Substitutions in a nanobody against a DUF2249 protein

The target is a DUF2249 domain-containing protein from a Vulcanimicrobiota bacterium.

Target sequence: MDNQKRIVRLDNRGLAPPEPMMRILTTIEDFDRDTILVANMDREPIFLFAELHDRGFAYSCDPEIGGGYLLKVYRE

Starting nanobody, numbered sequentially rather than by an antibody scheme: QVQLQESGGGLVAAGGSLRLSCAASGNTSSINAMGWYRQAPGKERELVASINSGGIEVYADSVKGRFTISRDNAKNTVYLAMASLKPEDTAVYYCAAEESSNRYSVLLNESDSTYWGQGTQVTVSS

Predicted structure:
Amino acid sequence: MDNQKRIVRLDNRGLAPPEPMMRILTTIEDFDRDTILVANMDREPIFLFAELHDRGFAYSCDPEIGGGYLLKVYRE
Amino acid sequence: QVQLQESGGGLVAAGGSLRLSCAASGNTSSINAMGWYRQAPGKERELVASINSGGIEVYADSVKGRFTISRDNAKNTVYLAMASLKPEDTAVYYCAAEESSNRYSVLLNESDSTYWGQGTQVTVSS
């Protein structure tokens, strides 16, 4: 059993909907509580947030200097 | 059947750099994620970094900012650039690969790996 913390980096910039949401949801499917997704996004993914909550994930989504957003997703 | 061959290990002074390579050969068409685990004496094997065929990267928090993984899909080869090495990085580094049809799957746990290399020693002296 590996309890180390891990960071999964995913670059969703330049992709058209629904691909950014699909990549995130598929990638996090098997996350444990020690794994965090960090994703570069072009836009705030409003439709994703309810789905994350329903699947037991918390998130933050912060604007970045120069444009875009940094999304973090982790299991509660 | 897939074979993994590591190279690039060795002895390096603290603060130094090394670059590991791992080439996959054999029936590689179903390989998705590749990466490295490491095992220090008396410790459990832990993930260091991995990258899948879609370019999704995973890093242990302990190596974030110091190690960079990359992949040449045409050569089925993955590279680990290790910088700012510390004595705590001393371990046997094992290349690992995952057999999966899901291109978004990533290596997170040891049980995700299908194939293993023989390991290469990295020793960081103070």

All the structures and binding outcomes here come from computation, and none has been measured.

The first design is G54R+N102H+R103Y. In the starting nanobody, which is the initial parent, G54 in CDR2 grazes the target's R23. In CDR3, N102 has no steady contact, while R103 forms a salt bridge with target E19 and sits near the like-charged R23. The variant's predicted binding falls far below the parent's, and no reliable pose emerges. Losing the salt bridge and adding an arginine beside R23 could both hurt.

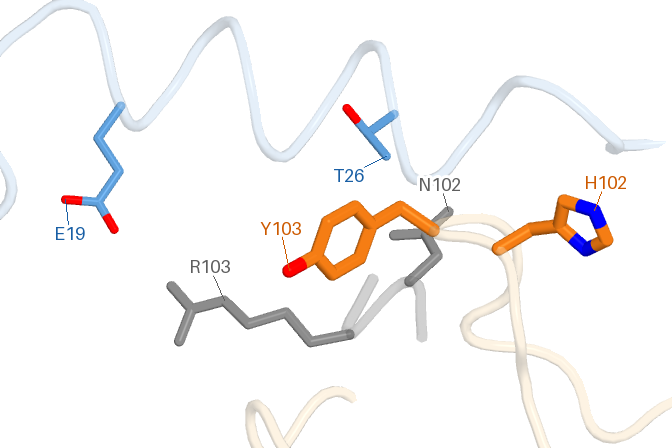
R103Y and N102H laid onto the parent's pose by target E19 and T26, with old side chains gray, new ones orange and target residues blue. Each close-up shows one of several predicted models, with close polar atoms joined by dashes; the discussion ignores those that don't recur across predictions.

Next is S29F+S105R+N109R. The nanobody's S29 (CDR1) and S105 (CDR3) have no steady contacts, and N109 (CDR3) only brushes target R6. This looks like a much worse binder in the prediction. There is no dependable pose to inspect, though an arginine at 109 might be repelled by R6.

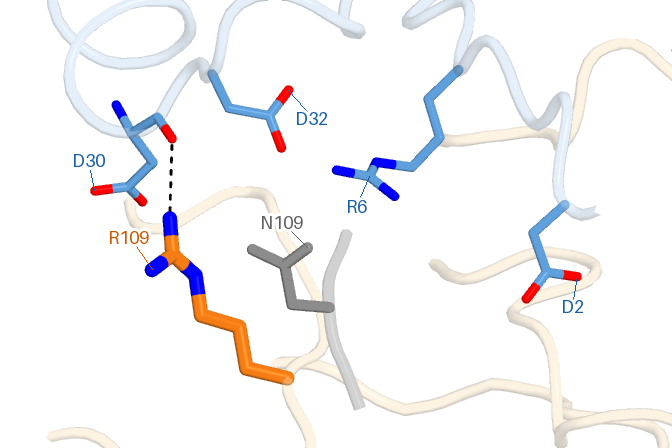
N109R with target D2, R6, D30 and D32.

G54D+V58P+R103Y changes the glycine near target R23, the arginine paired with target E19, and CDR2's V58, which rests on target R6 and V8. For predicted binding, the combination is strongly detrimental, and the complex has no convincing pose. Proline is a natural suspect, since it could distort the strand in which nanobody residues 57 and 59 make backbone hydrogen bonds with target R9 and I7.

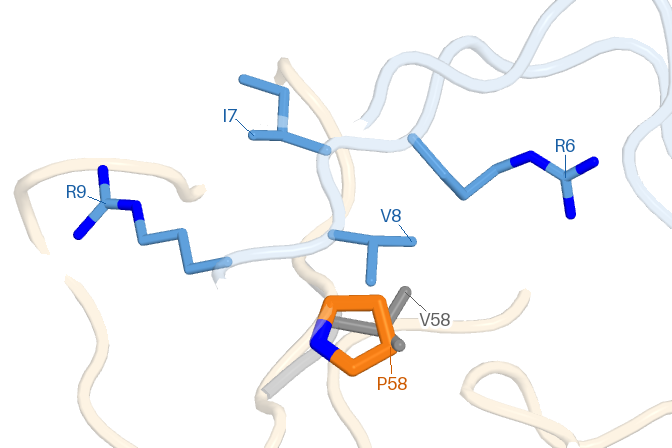
V58P laid onto the parent's pose beside target R6, I7, V8 and R9.

N102R+L108D alters two CDR3 residues: N102, with no steady partner, and L108, whose backbone bonds to target R6. Its modelled binding badly underperforms the parent's, with no trustworthy pose. Aspartate could in principle keep a backbone bond, so the leucine may also help shape the loop, although R102 could equally be responsible.

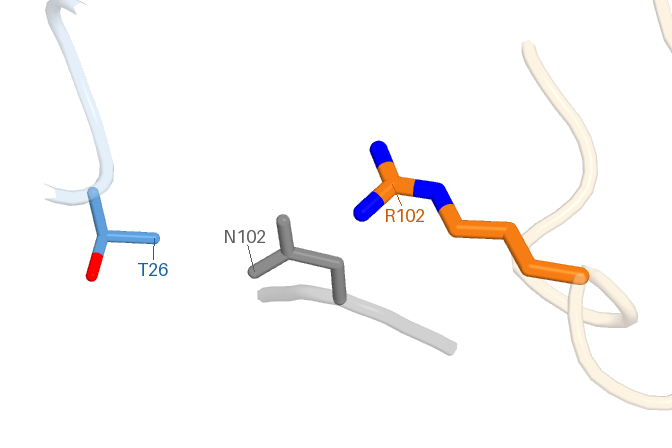
N102R laid onto the parent's pose near target T26.

In G55R+N109R, CDR2's G55 starts without a steady contact and N109 lightly touches target R6. The prediction makes this a worse binder, again without a settled pose. Extra positive charge may be unwelcome on a face carrying R6, R9 and R23, but the two substitutions cannot be separated.

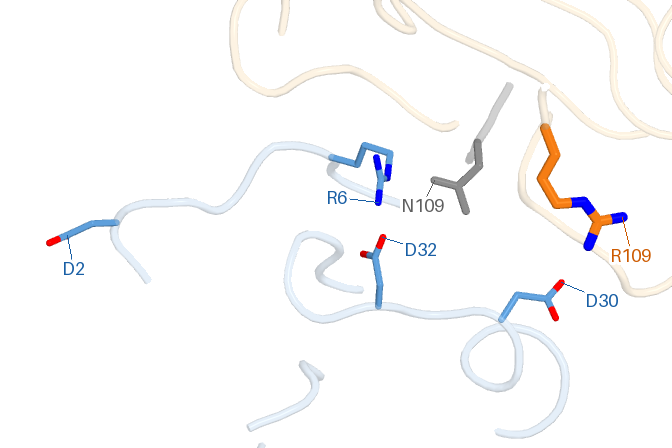
N109R among target D2, R6, D30 and D32.

S105R now comes alone, replacing a serine with no steady target contact. As far as predicted binding goes, it is beneficial and becomes the parent. R105 makes a salt bridge with target D30, which probably explains the gain. Positive charge can evidently help where it finds an acidic partner, and the earlier loss with S29F+S105R+N109R likely involved the other substitutions.

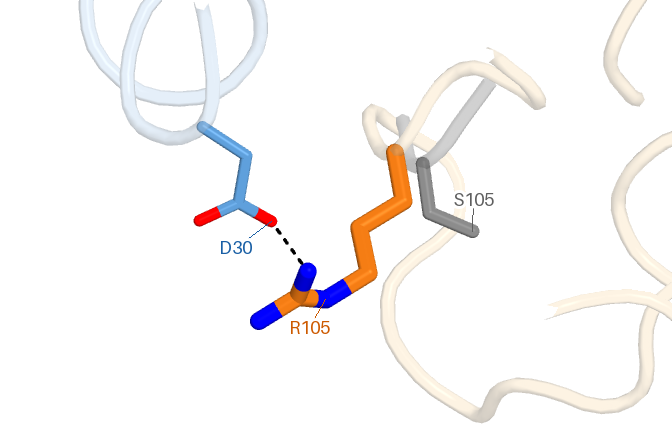
S105R beside target D30.

G55E+L107M+E110A changes one CDR2 and two CDR3 residues, none in steady contact with the target. Its computed binding outperforms the parent's, so all three carry forward. The new residues make no steady contacts either, but the nanobody's N109 gains a hydrogen bond to target R6. CDR3 may settle differently, though no single substitution can take the credit.

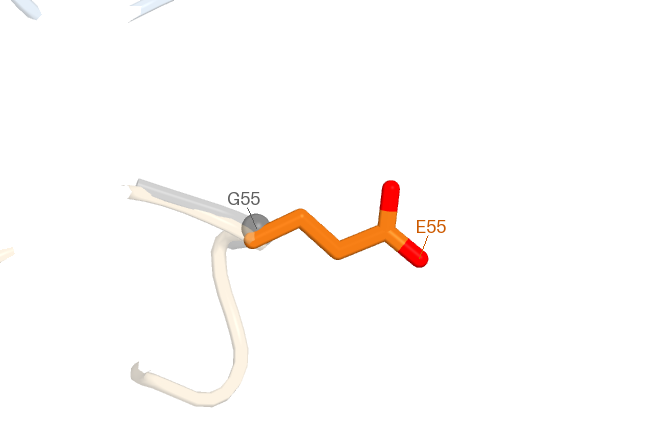
G55E, with no target residue close enough to draw.

I56L swaps an isoleucine in CDR2 that lies against target L10 and T27. The variant is predicted to be a much worse binder. Leucine keeps both contacts and adds target V8, so the contacts do not explain the drop. Isoleucine branches at the beta carbon, close to the backbone, and that shape may suit the strand better.

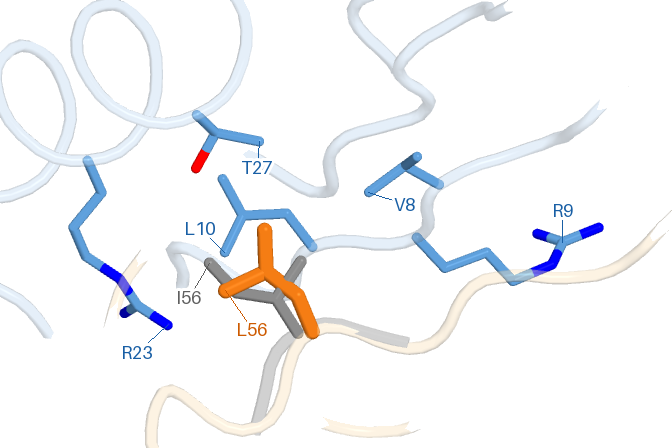
I56L with target V8, R9, L10, R23 and T27.

Next comes G54N+Y59F+N109T. In this parent, G54's backbone bonds to target R23, and N109 bonds to target R6. Y59 in CDR2 pairs its backbone with target I7 and leans on R9. The set is detrimental to modelled binding. F59 keeps the tyrosine's contacts, but N54 and T109 only graze their arginines, and the nanobody's V58 loses touch with R6. The two lost hydrogen bonds are a plausible cause.

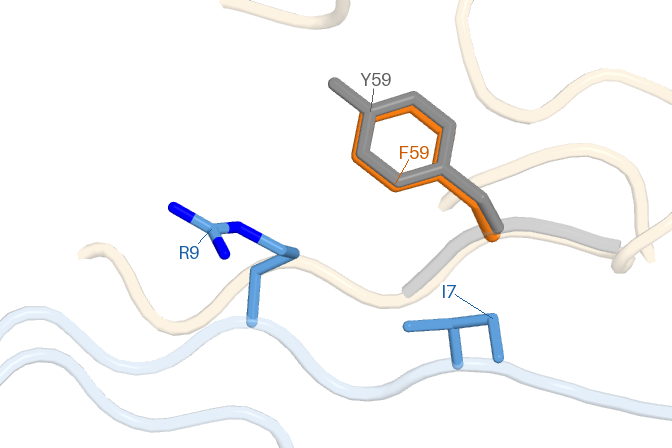
Y59F beside target I7 and R9.

I56T+Y59W replaces the isoleucine against target L10 and T27 and the tyrosine along I7 and R9. Predicted binding surpasses the parent's, and both substitutions are kept. T56 still touches L10 and trades the T27 contact for a hydrogen bond to target R23. W59 retains the backbone bond to I7 but no longer rests on R9. Threonine's beta branch plus a hydroxyl offers a reasonable explanation, though tryptophan may contribute too.

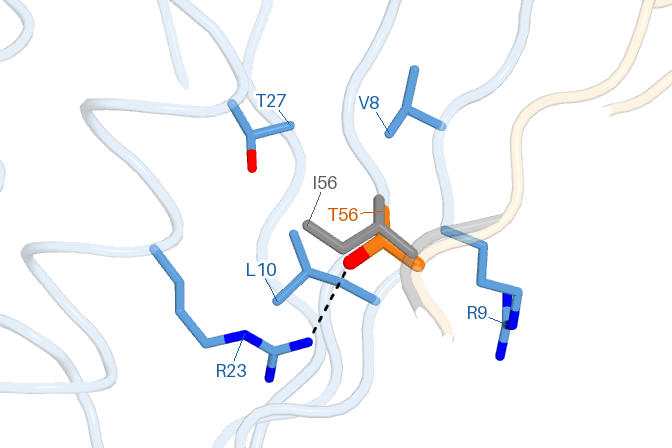
I56T with target V8, R9, L10, R23 and T27.

W59Y+N102S+N109G changes the tryptophan paired with target I7, an asparagine now brushing target T26, and the asparagine bonded to target R6. The model makes this a far worse binder than the parent. Y59 regains the R9 contact and S102 still brushes T26, but G109 has no steady partner. The nanobody's L108 also shifts its packing from target F31 to R6. A looser CDR3 without its hydrogen bond could be the cause, as could losing the tryptophan.

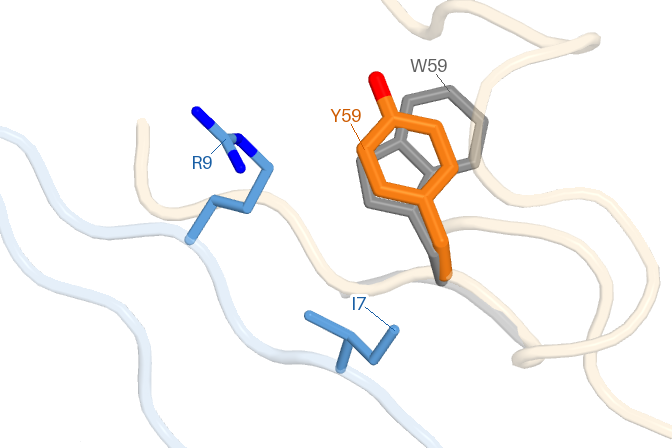
W59Y beside target I7 and R9.

T56D+Y104A+V106A alters three residues facing the target's helix. T56 bonds to R23 and also touches L10, while in CDR3, Y104 lies across E19, M22, R23 and T26, and V106 meets T27. For computed binding this is highly detrimental, and no reliable pose remains. The alanines remove much of the surface covering the helix, and aspartate is probably a poor neighbor for L10.

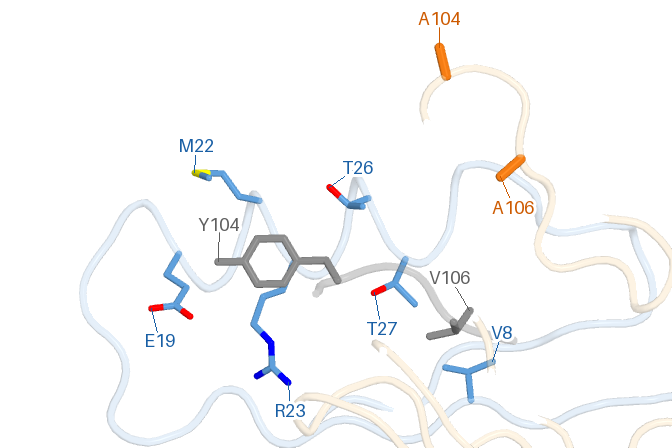
Y104A and V106A laid onto the parent's pose by target V8, E19, M22, R23, T26 and T27.

G54S+T56L replaces two CDR2 residues that bond to target R23, one through its backbone and one through a side chain that also touches L10. Its expected binding trails the parent's by a wide margin. S54 merely grazes R23, and L56 sits on L10 and T27 without the hydrogen bond. The nanobody's W59 and L108 gain contacts with target R9 and T35, respectively, but these apparently cannot make up for releasing R23.

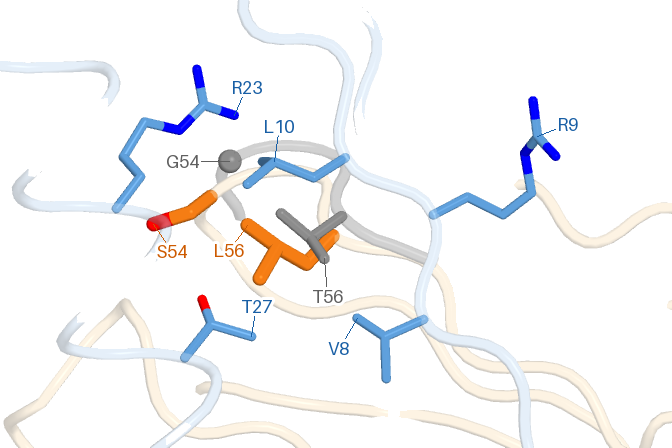
T56L and G54S with target V8, R9, L10, R23 and T27.

N109R by itself replaces the asparagine bonded to target R6. In the prediction it looks like neither a better nor a worse binder, so the parent stays. R109 forms a salt bridge with target E29, perhaps exchanging one useful interaction for another. Arginine is therefore tolerated here in this parent, which weakens the case against it in the earlier combinations.

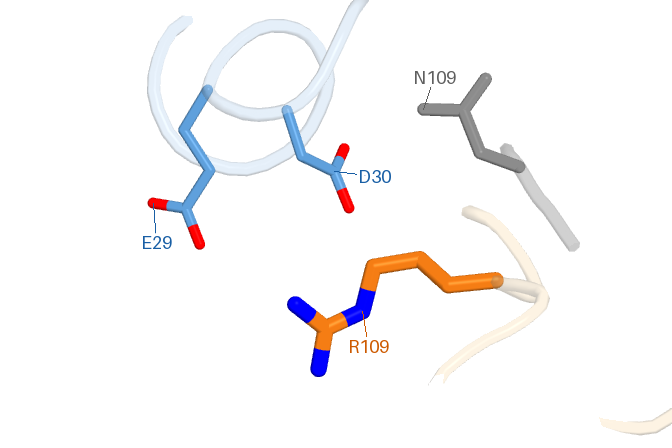
N109R near target E29 and D30, with the parent laid onto the new pose.

N102S alone changes a residue that only skims target T26. The substitution is neutral for predicted binding and is not kept. Serine skims T26 in the same way, as suits a peripheral position. This points to W59Y, N109G or both as the trouble in W59Y+N102S+N109G.

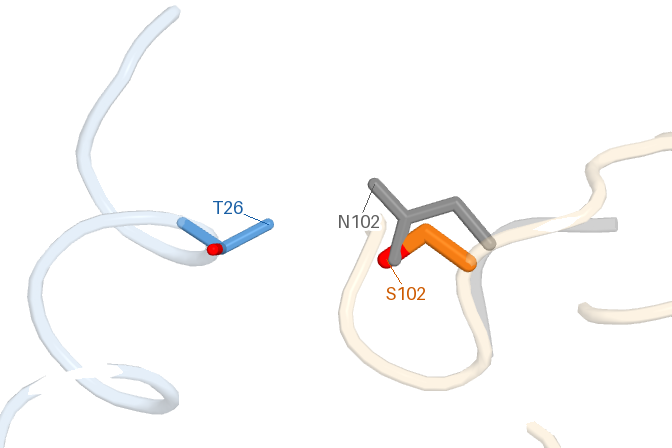
N102S near target T26.

E57Q+V58T changes CDR2's E57, whose backbone pairs with target R9, and V58, which rests on target V8. Modelled binding greatly underperforms the parent's. Both contacts survive, and the nanobody's W59 and L108 pick up target R9 and T35, so the contacts give no clear explanation. Removing a negative charge near R9, or placing a hydroxyl against the nonpolar V8, might be costly.

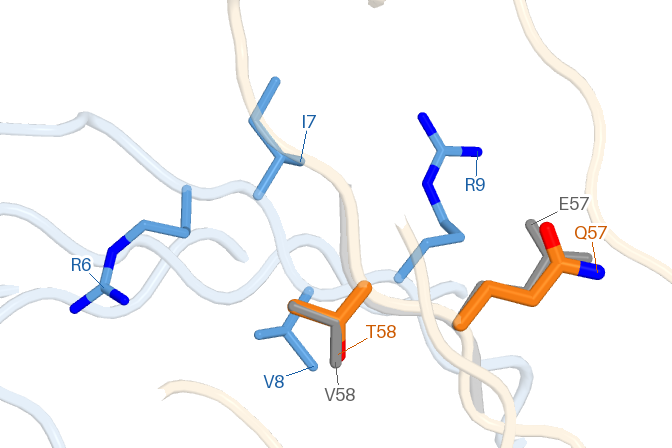
E57Q and V58T along target R6, I7, V8 and R9.

V58Y+W59I replaces the valine on target V8 and the tryptophan paired with target I7. It looks like a far worse binder computationally, and no credible pose is found. Tyrosine may be too bulky to let the two strands meet, although losing the aromatic ring at 59 could also matter.

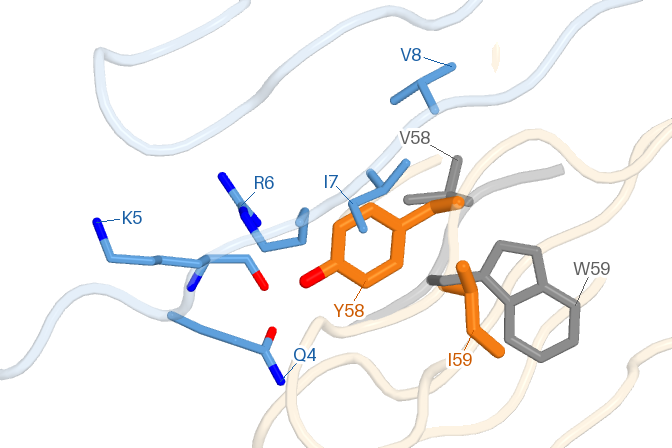
V58Y and W59I laid onto the parent's pose along target Q4, K5, R6, I7 and V8.

G54A adds a methyl group to the residue whose backbone bonds to target R23. For predicted binding it is beneficial, and it becomes the parent. The bond remains and no new contact appears. Alanine may restrain the loop in a useful shape while staying small enough to preserve a bond that was lost in the designs carrying asparagine or serine here.

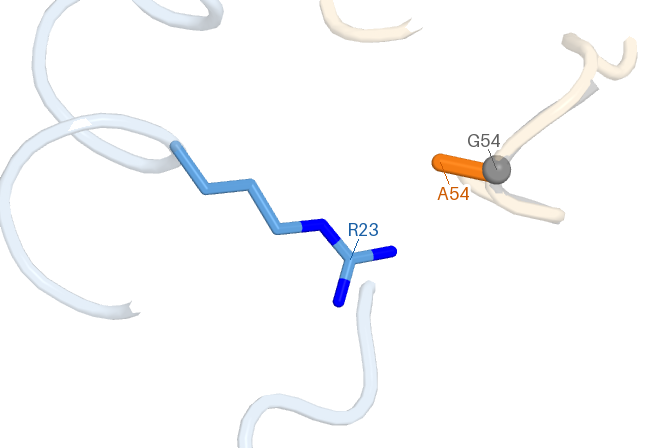
G54A beside target R23.

A54D+Y104N replaces that alanine, bonded to target R23, and the tyrosine that covers target E19, R23 and T26 and now also bonds to E19. Its computed binding falls well short of the parent's. D54 gains a salt bridge with R23, but N104 touches only T26, and the nanobody's T56 loses its bond to R23. The new charge pair seems a poor trade for the aromatic cover and the hydrogen bonds.

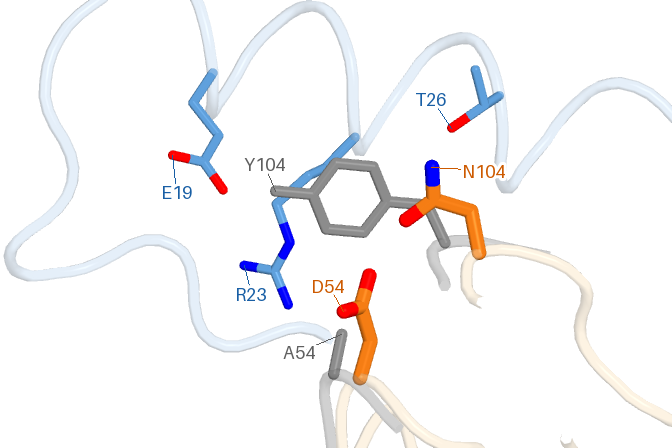
Y104N and A54D with target E19, R23 and T26.

The best design overall carries G54A+G55E+I56T+Y59W+S105R+L107M+E110A. It is predicted to bind far better than the starting nanobody, with a confidently modelled interface.

Final sequence: QVQLQESGGGLVAAGGSLRLSCAASGNTSSINAMGWYRQAPGKERELVASINSAETEVWADSVKGRFTISRDNAKNTVYLAMASLKPEDTAVYYCAAEESSNRYRVMLNASDSTYWGQGTQVTVSS

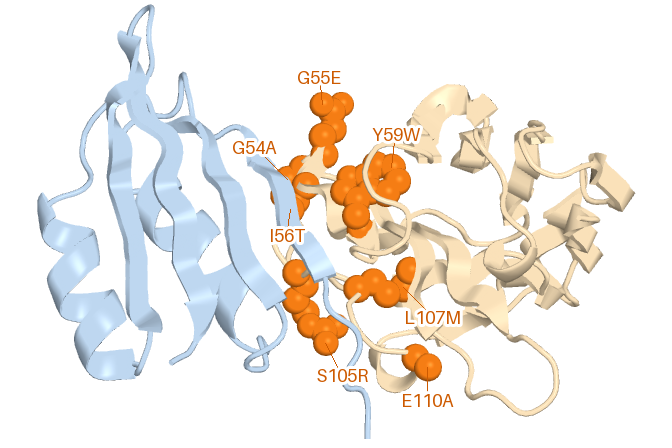
The final complex, with the target pale blue, the nanobody pale orange and side chains that differ from the start as orange spheres.

The predictions favor a binder that pairs with the target's exposed strand and covers the neighboring helix. Nanobody residues 57, 59 and 61 make backbone bonds to target R9, I7 and K5, while framework residues E46, L47 and A60 hold target Q4 and K64 rests on I7. Along this stretch, the favored side chains are glutamate at 57, a compact nonpolar valine at 58 and an aromatic at 59, tryptophan in the best design.

At the helix, the models prefer alanine at 54 and threonine at 56, both bonding to target R23, and tyrosine at 104 across target E19, R23 and T26. L108 packs against target F31 and joins N109 in bonding to target R6, though arginine at 109 does about as well. Arginine at 105 helps when introduced, but neither its salt bridge to D30 nor that of R103 to E19 is among the final model's steady contacts.

The clearest thing the predictions disfavor is leucine at 56. With less certainty, because the substitutions came in groups, they also argue against residues larger than alanine at 54, proline, polar or bulky residues at 58, shrinking Y104, aspartate at 108, and leaving 109 without a polar partner.